Substitutions in a minibinder against a PspA/IM30 family protein

The starting design was a minibinder of 63 residues, modelled as two helices lying against a helical surface of a PspA/IM30 family protein from Chloroflexota. All structures and effects on binding described here were predicted by computation, and none was measured.

Target sequence, possibly a single domain of the protein: MALSQLAQAMATLRLGLAEIRHKENQLDDQINQFQTQLRRVPRQVVYGNTSLDASLAAMGEIEERLEDVLAKRRRLLEIKKTATQELEALELLKRVDETRSRLADLKTNGNSVGEDAQSEIKQLEDFIAANSRQAEQAITERFKERTEGQQAENNRP

Starting binder sequence: GSRSRRRRERRRQRRIRAILARPAAPILRDVRRMIAAGSDPVRTFLLARAARAVLQMVEGLPD

On the binder's first helix, I19, L20, P23 and I27 covered the target from Q8 to G16, while binder R12 formed a salt bridge with target E19. The second helix placed M57 in a hydrophobic pocket lined by target L13, G16, I20, I79 and A83. It also paired binder R43 and R49 with target D97 and E86, respectively. The binder's short tail ended beside target K23. Each mutant was compared with the parent sequence, meaning the best design at that point.

1. The first mutant combined F to I at position 45 with D to H at position 63, and its predicted binding was weaker. Binder F45, on the second helix, had rested against target I139, and the terminal D63 had made a backbone hydrogen bond to target K23. The mutant could not be placed reliably on the target, so its contacts were unknown, and either substitution could have been responsible.

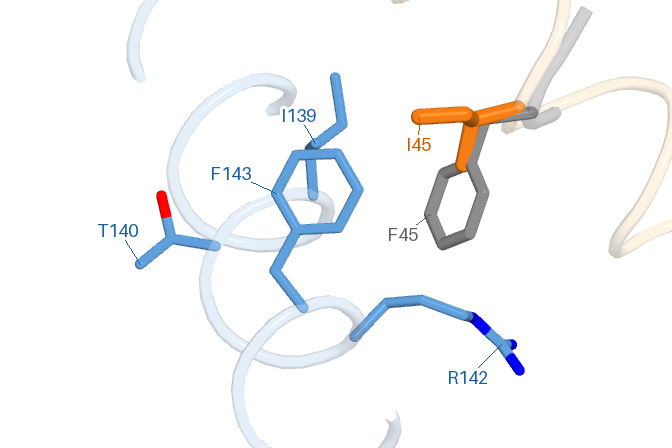
F to I at position 45, with the old side chain in gray, the new one in orange, and target I139, R142 and F143 in blue. In every panel, a dashed line is a polar contact in that particular model; some don't hold up in repeat predictions, and the text doesn't count them.

2. Predicted binding became much weaker with L to F at position 46 and R to D at position 49. In the parent sequence, these second-helix residues lay against target L93 and E86, respectively. No dependable arrangement emerged for the mutant, but aspartate would plausibly replace the salt bridge to target E86 with repulsion, and the larger phenylalanine may have fitted poorly.

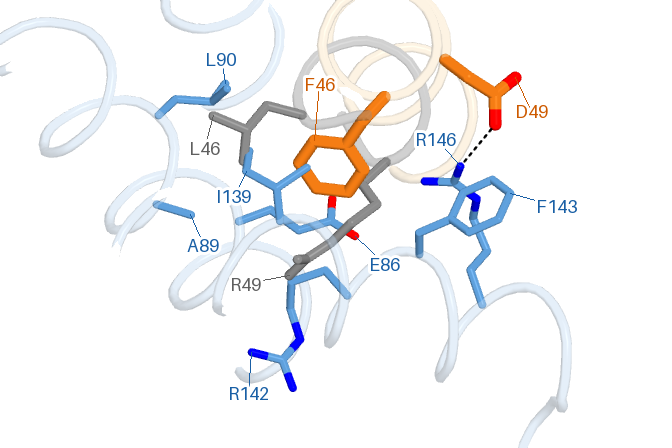
L to F at position 46 and R to D at position 49, near target E86, A89, L90 and I139.

3. Substituting I to N at position 16 and A to W at position 53 weakened predicted binding. Binder I16 had touched target E19 from the first helix, and A53 had sat against target E86 from the second. The mutant's placement was uncertain. Tryptophan may have needed more room than the alanine site offered, while asparagine removed nonpolar surface.

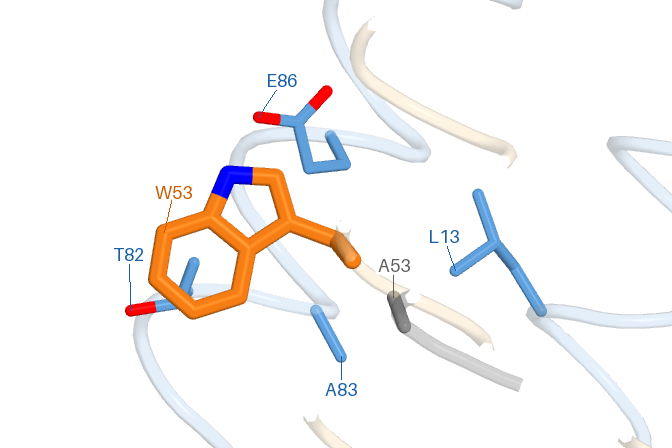
A to W at position 53, with target L13, T82, A83 and E86.

4. With V to H at position 42 and L to N at position 47, binding was predicted to be much weaker. Both sites lay early in the binder's second helix, where V42 had met target E136 and L47 had met target Q5. More polar side chains may have packed less well there, although the modelled complex was too uncertain to show this.

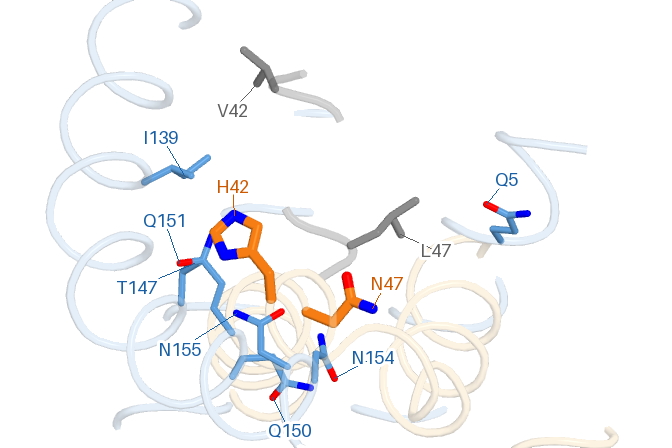
V to H at position 42 and L to N at position 47, overlaid on the parent pose, with target Q5 and I139.

5. A mutant carrying R to K at position 12 and A to Y at position 53 had much weaker predicted binding. Binder R12 had bridged to target E19 and hydrogen-bonded to target H22. Lysine retained the charge but lacked arginine's broad hydrogen-bonding group, and tyrosine again put a large ring where alanine had adjoined target E86. Without a reliable structure, crowding remained only a possible explanation.

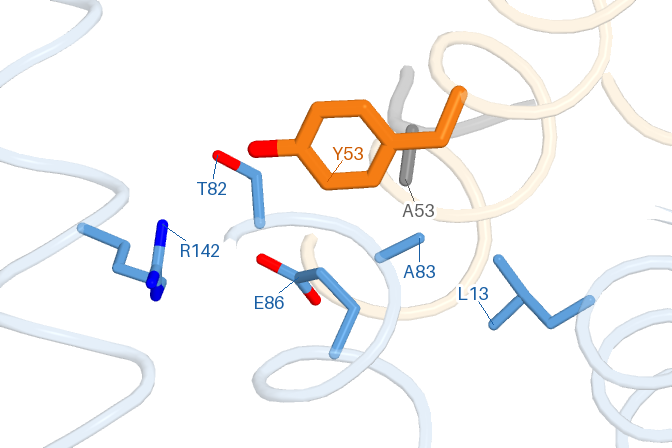
A to Y at position 53, among target L13, A83, E86 and R142.

6. Pairing R to K at position 12 with L to A at position 61 also left predicted binding far weaker. Binder L61, at the end of the second helix, had covered target E19 and I20, which alanine would probably struggle to reach. No clear binding mode was found, and since the lysine was never tested alone, its share of the loss was unresolved.

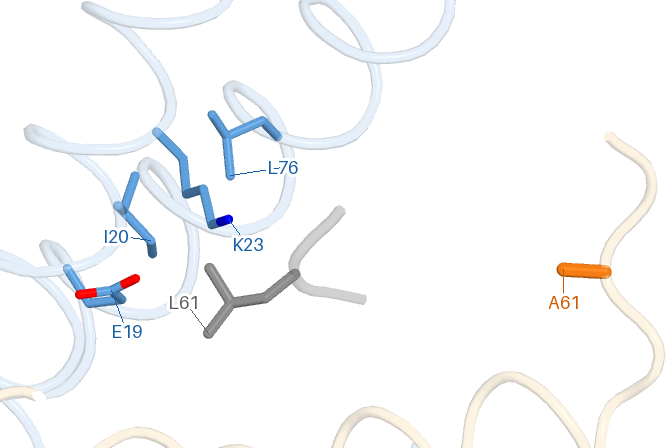
L to A at position 61, superimposed on the parent pose, with target E19, I20, K23 and L76.

7. The substitutions F to M at position 45 and L to N at position 47 greatly weakened predicted binding. The original side chains had contacted target I139 and Q5, respectively, but their replacements could not be located with confidence. Asparagine at binder position 47 had now accompanied two large losses, perhaps because it is polar and a poorer helix former than leucine.

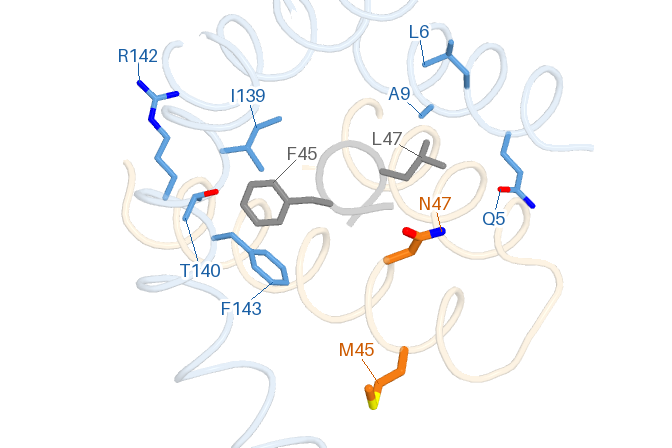
F to M at position 45 and L to N at position 47, laid onto the parent pose, with target Q5, I139 and F143.

8. Predicted binding was weaker after E to D at position 9 and R to A at position 49. Binder E9, on the first helix, had hydrogen-bonded to target Q26 while lying near the like charge of target E19. Although the mutant's orientation was unclear, the shorter aspartate may have missed that bond, and alanine could not have preserved the salt bridge to target E86.

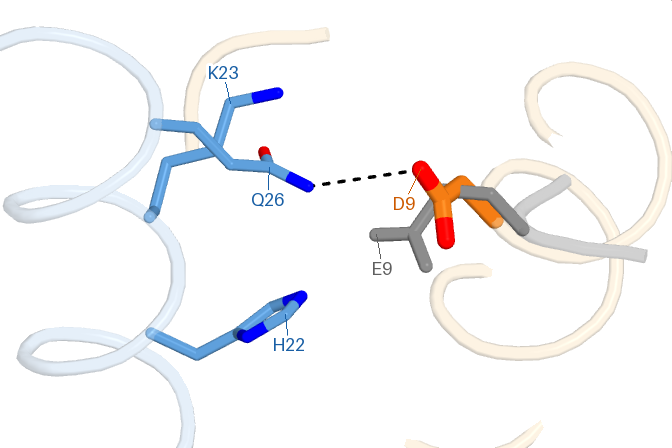
E to D at position 9, beside target H22, K23 and Q26.

9. Combining F to V at position 45 with P to K at position 62 gave stronger predicted binding, and this mutant replaced the starting design as the parent sequence. Binder F45 had contacted target I139, and P62 in the tail had held target K23, yet neither replacement made a persistent contact. Elsewhere, binder L61 gained packing against target K23, and binder R52 no longer lay close to the like-charged target R146. The benefit may therefore have been indirect, and it could not be assigned to either substitution.

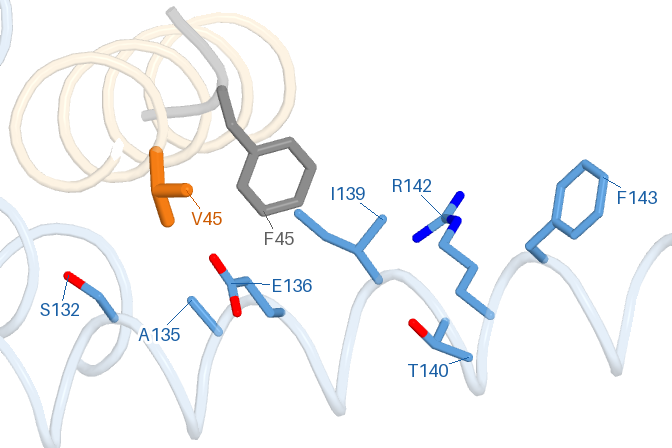
F to V at position 45, with target E136, I139, R142 and F143.

10. Introducing I to R at position 16 and M to S at position 57 made predicted binding much weaker. Binder I16 had lain against target E19, while M57 had reached target L13, G16, L17, I20, I79 and A83. No trustworthy complex was obtained. A small, polar serine would probably leave the hydrophobic pocket underfilled, though the arginine may also have contributed.

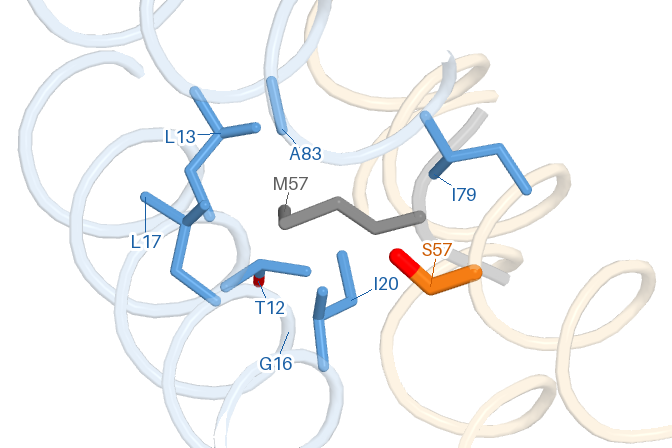
M to S at position 57, surrounded by target L13, G16, I20, I79 and A83.

11. The mutant with L to I at position 20 and L to V at position 47 showed weaker predicted binding. On the binder's first helix, isoleucine kept the contacts with target L15 and G16 but lost that with T12. On the second, valine gave up target Q5 and only grazed target L90. Both replacements branch next to the backbone, which suggested that leucine's shape and reach mattered beyond hydrophobicity at one or both sites.

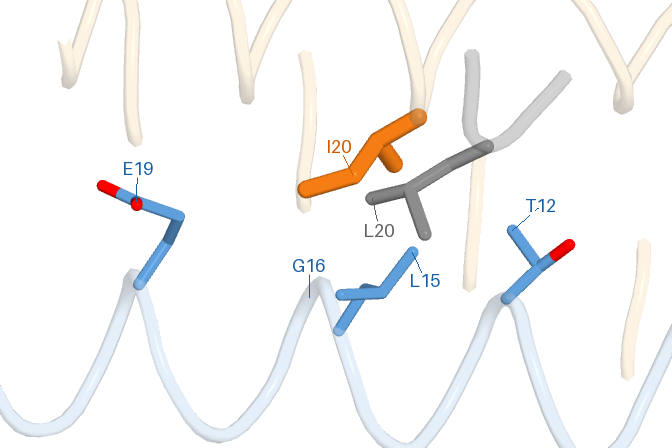
L to I at position 20, facing target T12, L15, G16 and E19.

12. After E to Y at position 9 and R to V at position 43, predicted binding was essentially unchanged, and the parent sequence was retained. Tyrosine lost the hydrogen bonds from binder E9 to target H22 and Q26 and found no lasting partner. Valine still met target L93, but lacked the contact with target A2 and the salt bridge to target D97. These interactions appeared dispensable, unless the two substitutions had offsetting effects.

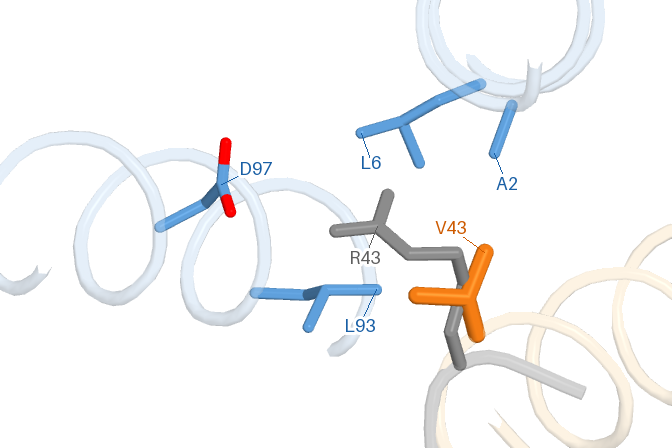
R to V at position 43, with target A2, L6, L93 and D97.

13. Much weaker predicted binding followed V to Y at position 42 and L to W at position 46. In the parent sequence, V42 only brushed target S132, whereas L46 rested on target L93. Large aromatic residues a helical turn apart may have kept the second helix from seating, but the mutant's position was too poorly defined to confirm a clash.

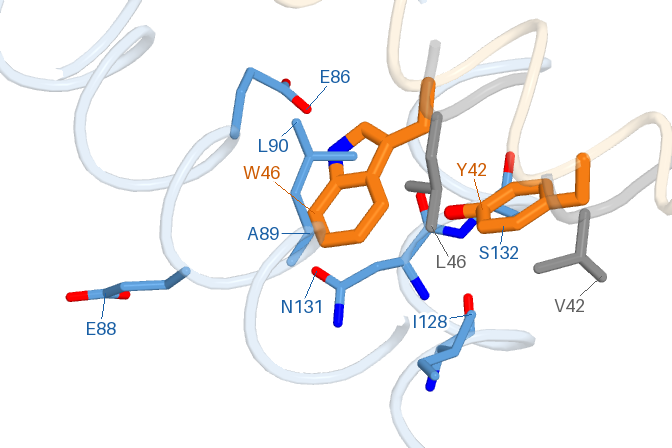
V to Y at position 42 and L to W at position 46, overlaid on the parent pose, with target A89, L90 and S132.

14. Changing R to D at position 12 and A to S at position 50 sharply weakened predicted binding. Binder R12 had only light contact with target H22 by this stage, as did A50 with target A9, L13 and L90. These marginal contacts did not explain so large a loss, and the mutant had no credible placement. Charge reversal or a hydroxyl in nonpolar surroundings might have contributed.

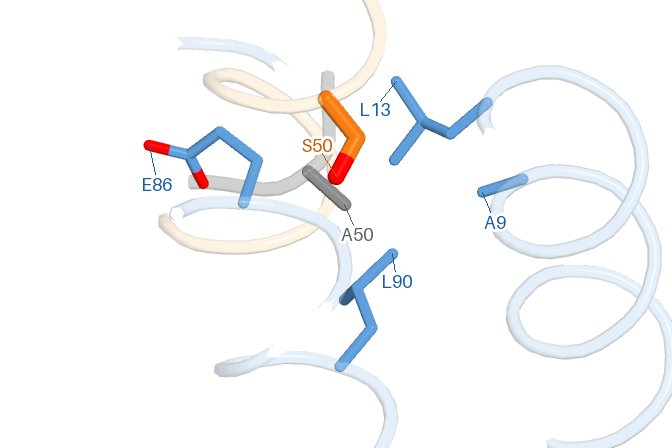
A to S at position 50, near target A9, L13, E86 and L90.

15. With E to N at position 9 and M to L at position 57, predicted binding was stronger, and both substitutions entered the parent sequence. Asparagine relinquished the hydrogen bonds to target H22 and Q26. Leucine retained the pocket contacts with target L13, G16, I20, I79 and A83, though not L17, and binder K62 gained a backbone hydrogen bond to target K23. The less flexible leucine may have suited the pocket, or removing a negative charge near target E19 may have helped.

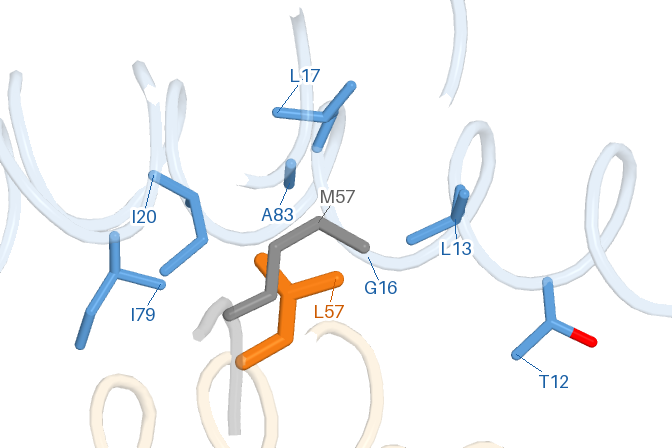
M to L at position 57, among target L13, G16, L17, I20, I79 and A83.

16. Binding was predicted to be far weaker for V to W at position 42 together with A to M at position 53. Binder V42 had contacted target E136, and A53 had just reached target L13, A83 and E86. The new contacts could not be established. Every enlargement at binder position 53 had accompanied a loss, consistent with limited space, although none was tested alone.

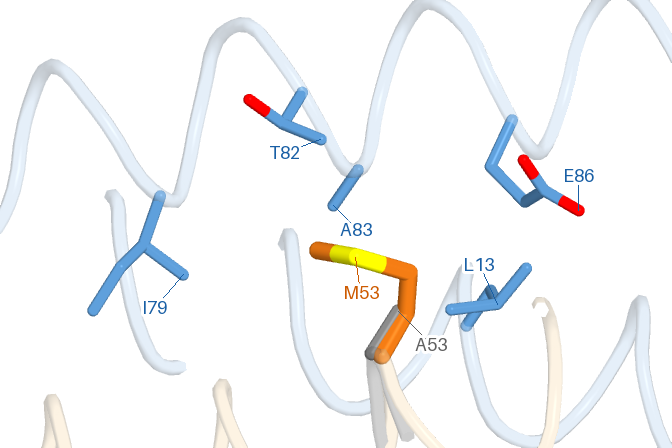
A to M at position 53, with target L13, I79, A83 and E86.

17. The combination of L to N at position 20 and L to Y at position 57 produced much weaker predicted binding. Binder L20 had covered target T12, L15 and G16, next to the pocket occupied by binder L57. The complex was poorly determined, but asparagine presumably sacrificed nonpolar packing, and tyrosine may have been too bulky or polar for the pocket.

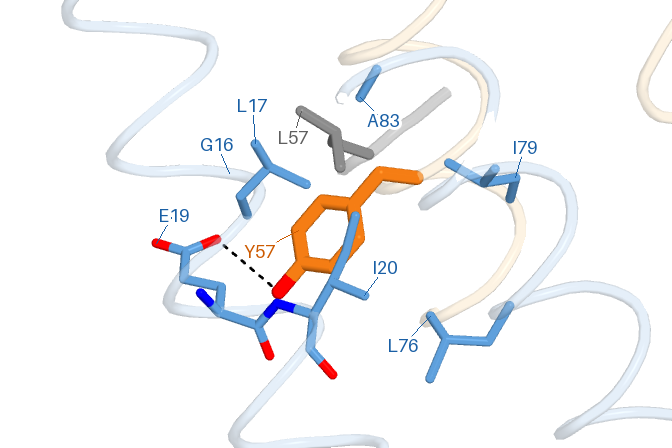
L to Y at position 57, beside target G16, I20, L76, I79 and A83.

18. Substituting Q to S at position 13 and P to R at position 26 strengthened predicted binding, and the mutant became the parent sequence. Serine lost a faint contact with target Q26, while arginine lightly touched target Q8 where proline had had no regular partner. Binder P23 also lost its packing against target Q8, and binder L57 against target L13, so the contacts did not account for the gain. Removing a proline may have made the first helix more regular, though that substitution was not isolated.

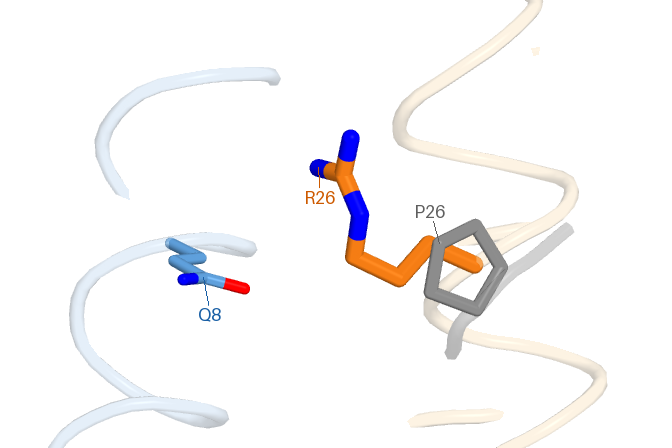
P to R at position 26, with target Q8.

Mutant 18 was the best design overall, with a confidently modelled interface and much stronger predicted binding than the starting design. It carried N9, S13, R26, V45, L57 and K62 in place of the original residues. In its complex, binder V45 lay against target I139 and F143, and binder R15 and D63 formed salt bridges with target E19 and K23, respectively. Binder R52 was again close to target R146, so relief of that repulsion had not lasted.

Final binder sequence: GSRSRRRRNRRRSRRIRAILARPAARILRDVRRMIAAGSDPVRTVLLARAARAVLQLVEGLKD

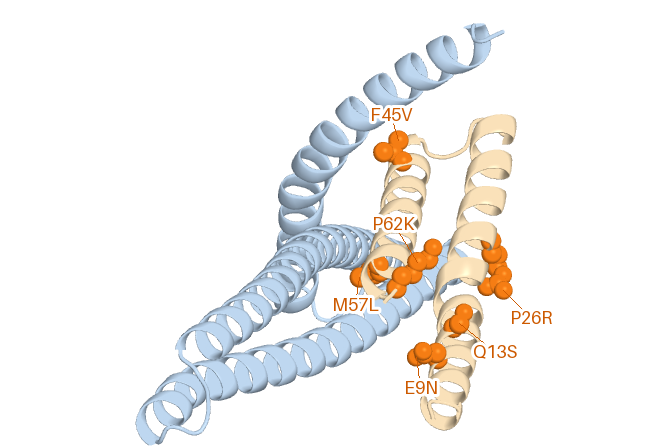
The whole final complex, with the target in pale blue, the binder in pale orange, and side chains differing from the start as orange spheres.

Taken together, the predictions favored an interface carried by medium-sized aliphatic side chains. Binder L57 occupied the pocket formed by target G16, I20, I79 and A83, with binder L20, V54 and L61 covering the adjoining surface from target T12 to I20. Further along, binder V42, V45, L46 and L47 met the region around target Q5, L93, E136 and I139. The predictions also favored keeping alanine at binder positions 50 and 53 and arginine at position 49, opposite target E86, whereas the polar contacts of binder positions 9 and 43 seemed less important.

Because substitutions were always paired, the features to avoid were inferred from combinations. They were bulky residues at binder positions 42, 46 and 53, polar or beta-branched replacements for leucine at 20 and 47, serine or tyrosine at 57, truncation at 61, and loss of arginine at 12 or 49.